A binder for the RING-type E3 ubiquitin transferase of Emiliania huxleyi faces a problem of mixed chemistry. The site is built from loops, helices and a little strand, with nonpolar side chains lying among charged and polar ones. Covering the former releases water favorably, whereas burying the latter costs energy unless the binder supplies new partners.

The target sequence is: PELLEQLQCPLSLDFMKDPVMAASGQTYERAAIEKWLAMGKRTDPMSGQQLEHTDLVPNVLVRSL

The starting binder is a nanobody, numbered sequentially along its chain: QVKLQQSGGGLVQPGGSLRLSCAASESFSSNDALGWYRQAPGNQRELVATIYVGDATMYADSVKGRFTISRDNAKNTVYLQMNNLEPGDTAVYYCNLLRGLGGGRFRSYWGQGTQVTVSS

Computed backbone of the complex, before any changes:
């Protein structure tokens, strides 16, 4: 249960197919976090932390699971 | 263990309004995101509306402008105000509490579901 929740995107609540890490360090499904950023939002959805940048880095560990 | 008790819902004519409520068994944390999801028979569950940390909201395109999510921290309750309802809004609606645990981890809690039926 705990591992399965790590594999789910906090924005979509679905298993992530393309997990990416935001500037905050939080991992999301790429399409979900891209939609968030496209709405003009610049905070991390789960922490409220201001994002220093909008670059998204593939989360290789989560993808390999 | 957070428990979520839903109320509201029911049968309504097109164009009508309903307000769904979801009461949590404990206070909301500053790391909680609160949301509403719905599932019609034969379909996958879909996001309807969510309040994230910092009170930023996200809505499905199909409900934007008609539905409003809100919360009352004193009552440990999240609401979904649904206006101008359409038959396509017919579904079981579920509330969700997503609690951040630190280190990029979270835990999800679901309410029991509330039927909303919009029929002419």

All structures and outcomes here are computed predictions, untested by experiment. Each variant is compared with the baseline, the best design up to that point, and every mutation is in the binder. The starting design, which is the first baseline, cannot be placed reliably on the target.

Relative to the baseline, V53T in CDR2 with R105H in CDR3 makes the predicted interaction weaker. The pair adds a hydroxyl and removes most of a positive charge, but neither design settles on the target, so no contact explains the loss.

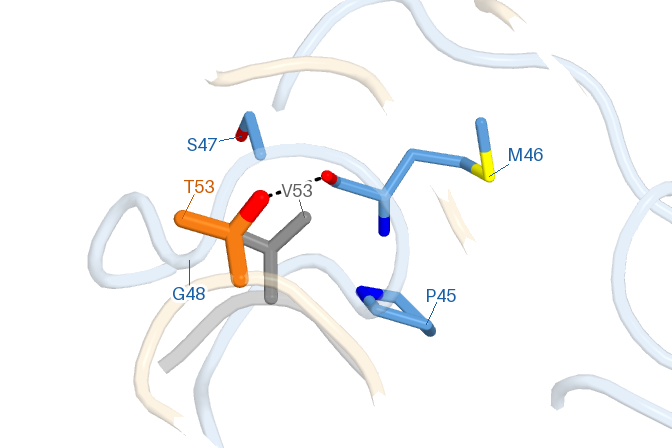
V53T near target Pro45, Met46, Ser47 and Gly48, with the old side chain gray, the new one orange and target residues blue. In every panel, a dashed line is a polar contact in that particular model; only those that persist from model to model count as bonds in the text.

Grafting Y52P and F106S onto the baseline loosens its modelled grip. CDR2 and CDR3 each give up an aromatic ring, and the binding position remains undefined.

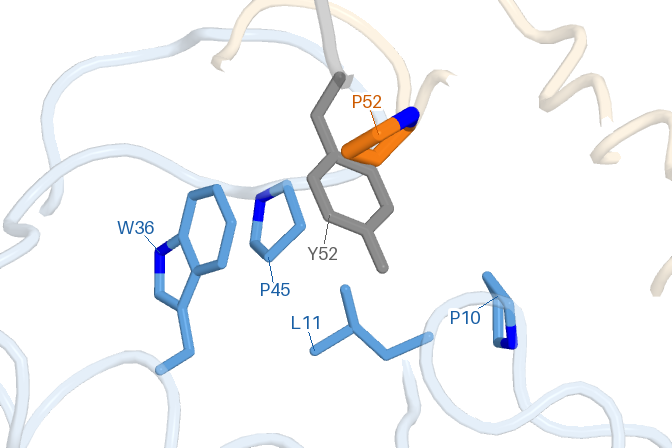
Y52P near target Pro10, Leu11, Trp36 and Pro45.

The variant combining F106S and R107Y is predicted to bind worse. In effect, an aromatic ring moves one step along CDR3 and displaces a charge, again without yielding a dependable complex.

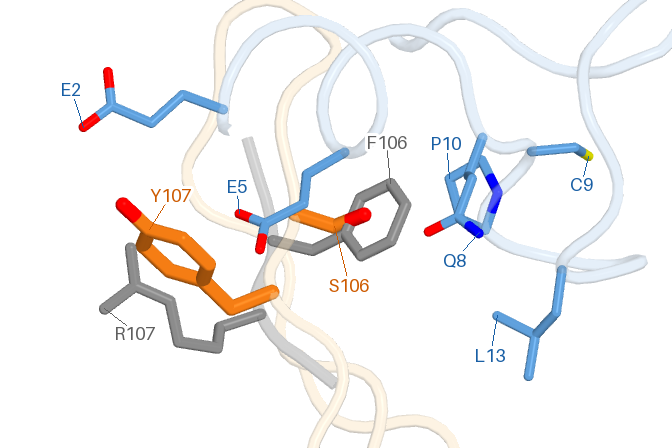
F106S and R107Y near target Glu2, Glu5, Gln8, Pro10 and Leu13.

The V53S and F106S substitutions reduce predicted affinity, and the binder is still unplaced. Every variant with Ser106 has lost ground, which hints that a small polar residue suits the position poorly, although it never appears alone.

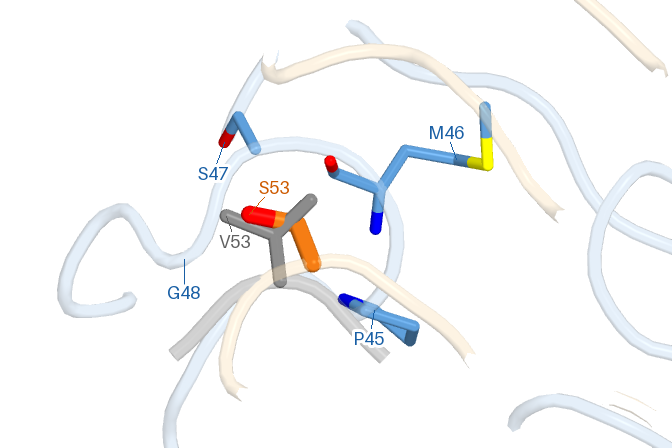
V53S near target Pro45, Met46, Ser47 and Gly48.

The Y52H, F106W mutant should bind more avidly than the baseline. A defined interface now appears. The binder's His52 rests against target Trp36 and Pro45 and hydrogen-bonds to the Pro45 backbone, while its Trp106 spreads over target Glu5, Gln8, Pro10 and Leu13. An imidazole can combine ring contact with hydrogen bonding, and an indole offers more surface than a phenyl ring, so either may contribute. Both mutations enter the baseline.

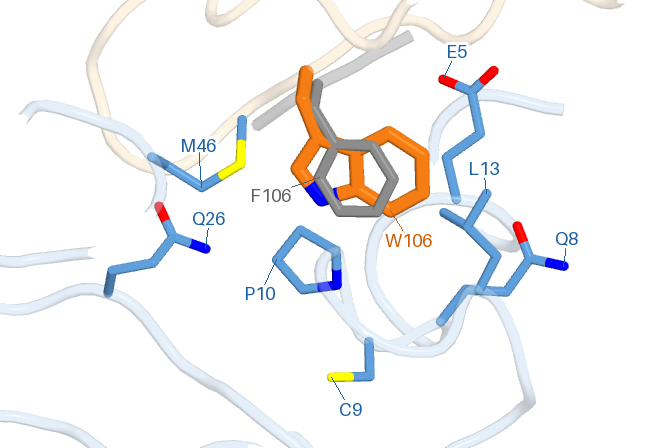
F106W among target Glu5, Gln8, Cys9, Pro10, Leu13 and Met46.

Against this new baseline, Y59L with W106N makes the predicted interaction far weaker, and the binder loses its defined position. Its Tyr59, in CDR2, bonds to target Lys35 through the main chain, which leucine could also do. Replacing the broad indole with a small amide therefore seems the likelier cause.

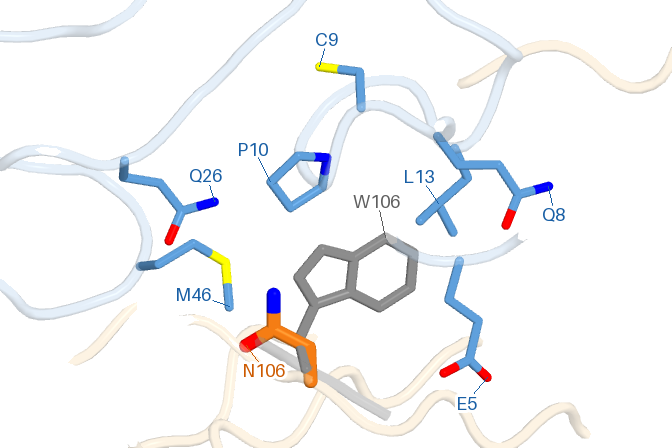
W106N, laid onto the earlier design's pose, near target Glu5, Gln8, Pro10 and Leu13.

Introducing Y59H and G104I greatly loosens the modelled grip. In the baseline, CDR3's Gly104 only grazes target Gln26, and Tyr59 makes its main-chain bond. The variant has no reliable placement. A β-branched residue may constrain the loop, or the tyrosine side chain may matter more than its contact suggests.

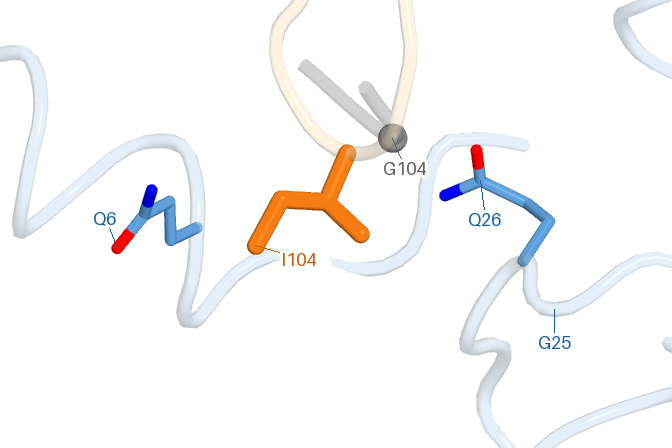
G104I, laid onto the earlier design's pose, near target Gln6, Gly25 and Gln26.

With R105H and W106L, predicted binding is far worse, and no convincing complex forms. The binder's Arg105 has a salt bridge to target Glu2 that a shorter, mostly neutral histidine is unlikely to keep. Leucine at 106 is nonpolar but lacks the indole's breadth.

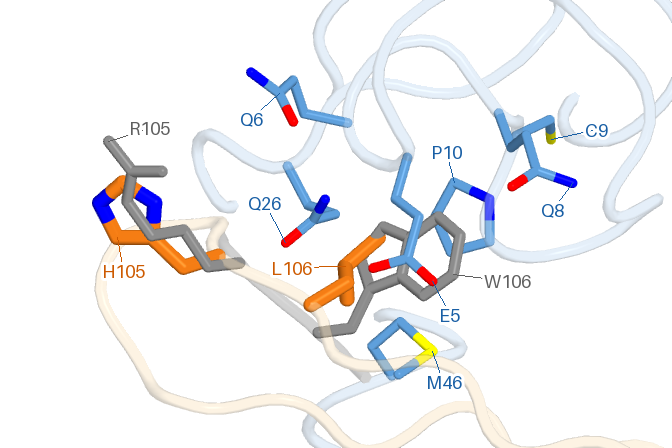
W106L and R105H near target Glu5, Gln6, Gln8, Pro10 and Met46.

The L98I and R105F substitutions reduce predicted affinity and leave the placement uncertain. In the baseline, CDR3's Leu98 nestles against target Pro10, Leu13 and Met46. Isoleucine branches closer to the backbone and may fit differently, while phenylalanine at 105 cannot pair with the charge of target Glu2.

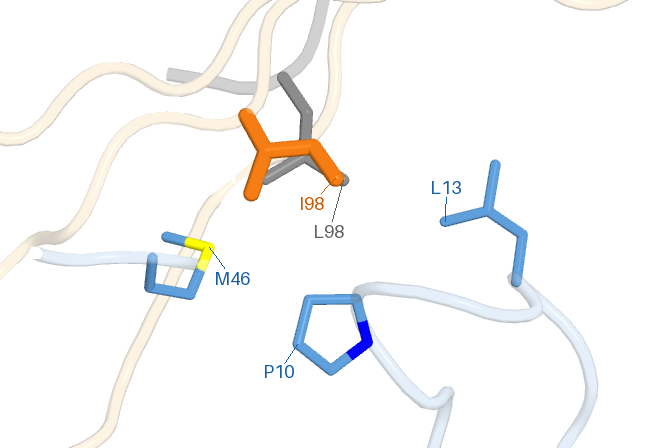
L98I near target Pro10, Leu13 and Met46.

The L98N, G104S mutant should bind far less avidly, and it too lacks a settled position. A short amide is plausibly a poor match for the nonpolar patch that the binder's Leu98 covers, though serine may also restrict the loop at 104.

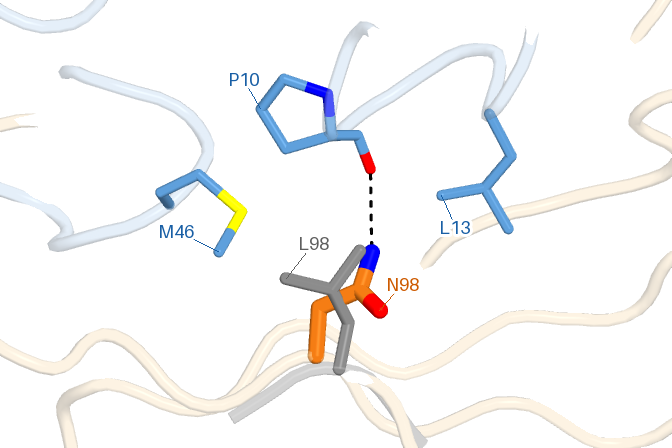
L98N near target Pro10, Leu13 and Met46.

Relative to the baseline, A33P with G104Y makes the predicted interaction stronger. In CDR1, Pro33 sits firmly against target Met46, which alanine only brushed. The binder's Tyr104 lies across target Gly25 and Gln26, and its Trp106 now reaches Met46 too. A glycine leaves its stretch of backbone exposed, which may suit a flat ring. The credit cannot be divided, and both mutations are carried forward.

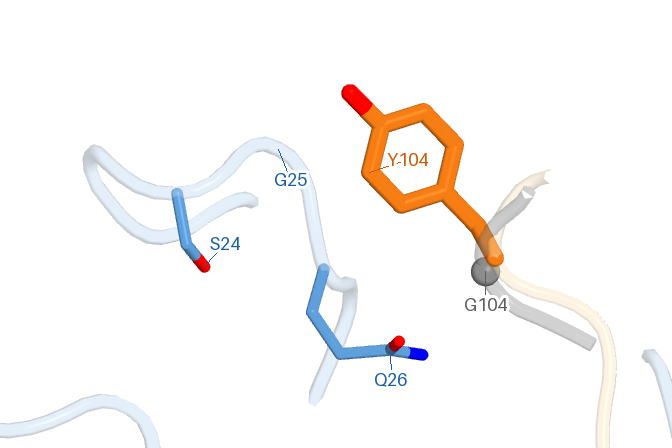
G104Y beside target Ser24, Gly25 and Gln26.

Grafting on Y104N and S108R, both in CDR3, loosens the modelled grip sharply. Asn104 hydrogen-bonds to the target's Gly25 backbone and still meets Gln26. Arg108, replacing a serine that skimmed target Glu5, bonds to the Pro10 backbone and leans on Leu13. However, the binder's framework Arg45 loses its bond to the Leu13 backbone, its Asn96 leaves Leu13, and its Trp106 leaves target Gln8. The new bonds apparently fail to repay this disturbance.

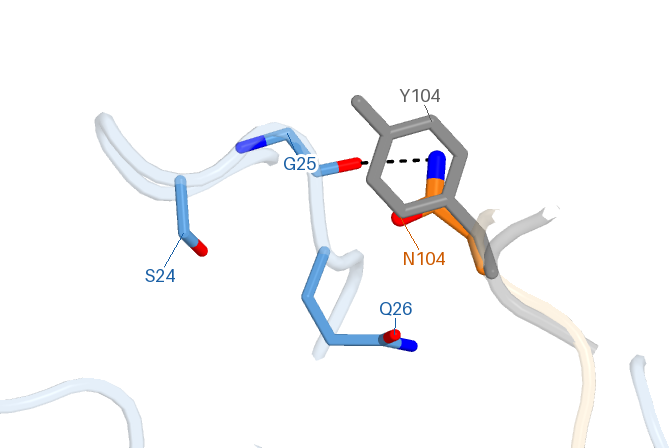
Y104N beside target Ser24, Gly25 and Gln26.

The variant with H52T and Y104F is predicted to bind far worse and cannot be placed with confidence. Threonine lacks the ring that the binder's His52 sets against target Trp36 and Pro45, and may not reach the Pro45 backbone. Phenylalanine removes only a hydroxyl at 104, but that change cannot be judged separately.

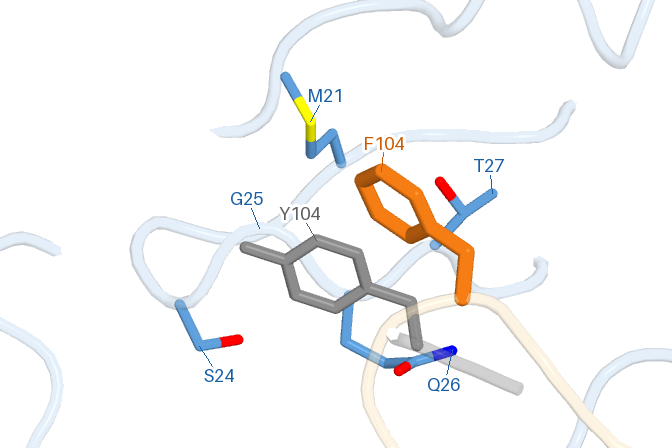
Y104F near target Met21, Ser24, Gly25, Gln26 and Thr27.

The Y104M and W106Q substitutions greatly reduce predicted affinity, and the defined complex disappears. Flexible chains replace the rings covering target Gly25 and Gln26 and the surface around Pro10. They probably cover these areas less well and cost more to immobilize.

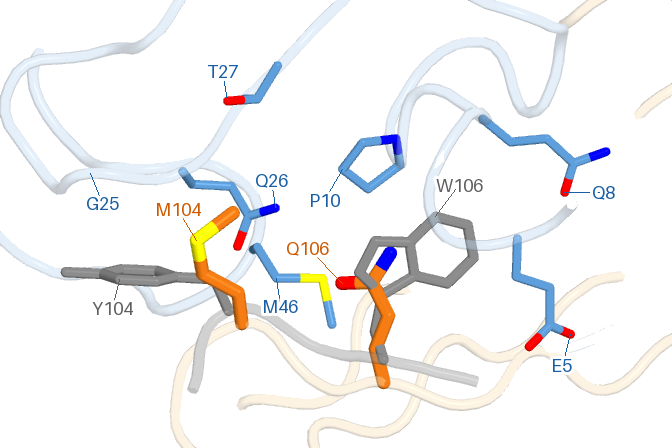
W106Q and Y104M, laid onto the earlier design's pose, near target Glu5, Gln8, Pro10, Gly25 and Gln26.

The N96R, Y104R mutant should bind less avidly than the baseline. Arg104 keeps the tyrosine's contacts and adds a hydrogen bond to the target's Gly25 backbone. In CDR3, Arg96 touches target Leu13 as asparagine did and bonds to the Pro10 backbone. Yet the binder's Arg45 again loses its bond to Leu13, and its Trp106 slips off that residue. As with Arg108, an added arginine may be crowding established contacts.

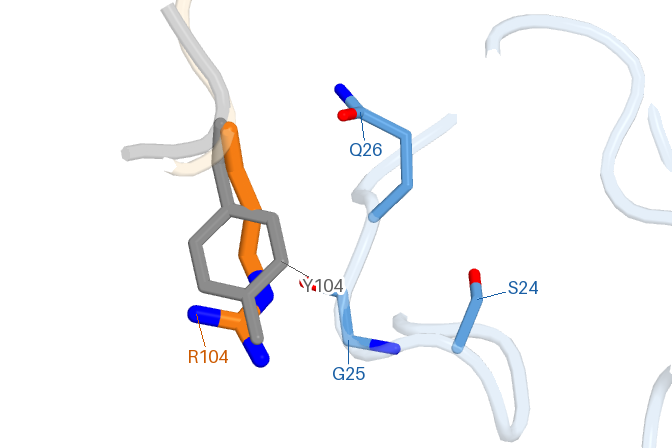
Y104R beside target Ser24, Gly25 and Gln26.

Relative to the baseline, G100S with S108V makes the predicted interaction stronger. In CDR3, Ser100 lightly touches target Met46, where glycine had no lasting contact, and Val108 brushes Leu13 as well as Glu5. The binder's Trp106 gains target Cys9, while its Met58 loses target Leu11 and its Asn96 loses Leu13. These mixed changes do not clearly explain the gain, though a stiffer loop might. Both mutations join the baseline.

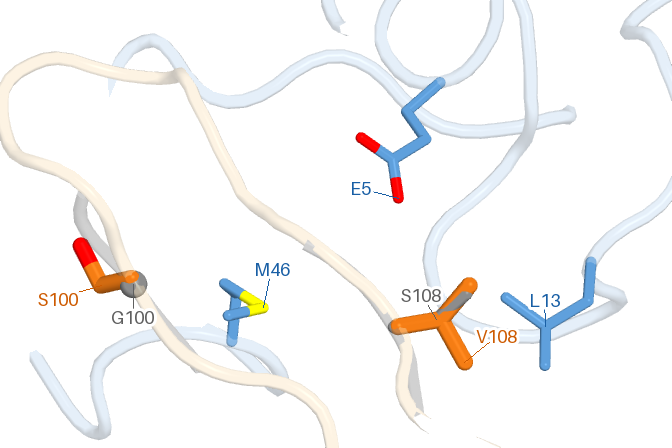
S108V and G100S near target Glu5, Leu13 and Met46.

Grafting on V53Y and L98R improves the modelled grip. The binder's Tyr53 meets target Gly48, as valine did. Its Arg98 keeps leucine's contacts with target Leu13 and Met46 and exchanges nonpolar contact with Pro10 for a hydrogen bond to that residue's backbone. The binder's Met58 also regains target Leu11. Unlike isoleucine or asparagine, arginine may have the length to cover the patch and still reach a carbonyl, although Tyr53 could share the credit. Both are kept.

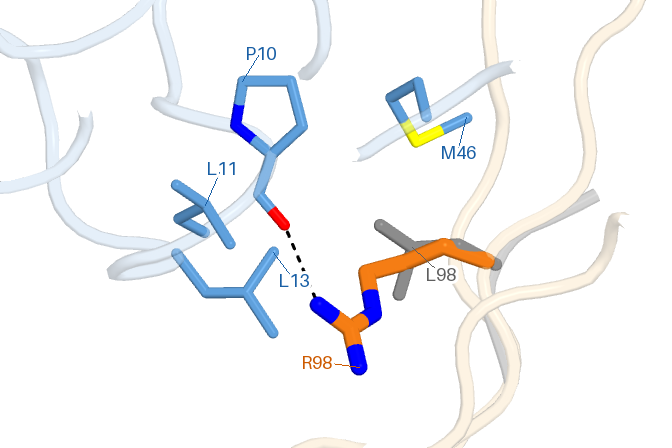
L98R among target Pro10, Leu11, Leu13 and Met46.

The variant with T57M and R107D is predicted to bind far worse. In CDR2, Met57 only skims target Met39 and Lys41, just as threonine did. The binder's Arg107 lies along target Glu5 and forms a salt bridge with it, whereas Asp107 keeps no steady contact. Reversing the charge beside an acidic helix is the probable cause.

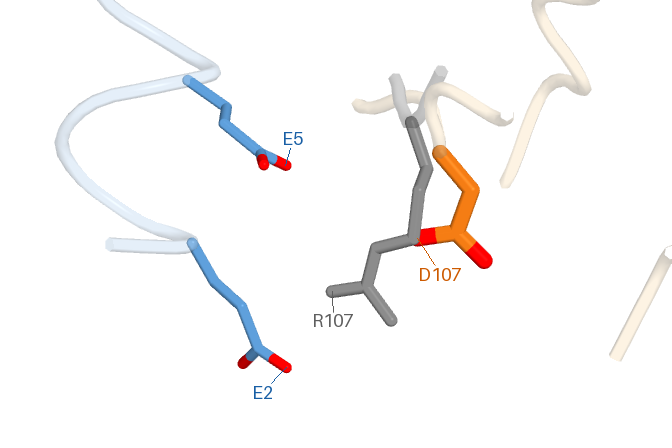
R107D near target Glu2 and Glu5.

The best design overall carries A33P, Y52H, V53Y, L98R, G100S, G104Y, F106W and S108V. It is predicted to bind far better than the start, through a confidently modelled interface.

Its sequence is: QVKLQQSGGGLVQPGGSLRLSCAASESFSSNDPLGWYRQAPGNQRELVATIHYGDATMYADSVKGRFTISRDNAKNTVYLQMNNLEPGDTAVYYCNLRRSLGGYRWRVYWGQGTQVTVSS

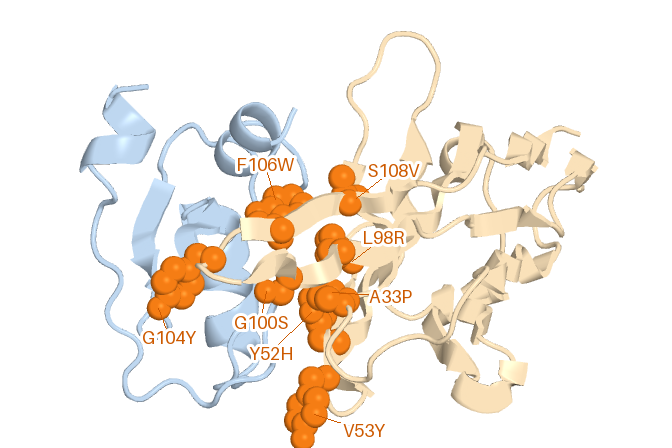
The final complex, with the target pale blue, the binder pale orange and side chains that differ from the start shown as orange spheres.

The predictions favor a binder that covers the target's Pro10, Leu13 and Met46 and bonds to the exposed backbone nearby. A broad indole at binder position 106, a long hydrogen-bond donor at 98 and proline at 33 serve this patch, with compact valine at 108 on its edge. Framework Tyr37 and Arg45 bond to the backbone of target Leu11 and Leu13, respectively, and framework Trp110 helps cover Leu13.

Around this center, the favored design sets His52 against target Trp36 and Pro45, Met58 against target Leu11, Lys35, Trp36 and Met39, and Tyr53 against target Gly48. Its Tyr104 covers target Gly25 and Gln26 and bonds to the Ser24 backbone. Opposite charges meet at the margins, where binder Arg105 and Arg107 pair with target Glu2 and Glu5, and binder Asp61 with target Lys35, which the Tyr59 main chain also engages.

The predictions disfavor smaller side chains at 106, replacement of the tyrosines at 59 and 104 or the histidine at 52, loss of positive charge at 105 or 107, and arginine at 96 or 108, where a new hydrogen bond comes with the loss of existing contacts. Because the mutations all come in pairs, these single-position preferences remain inferences.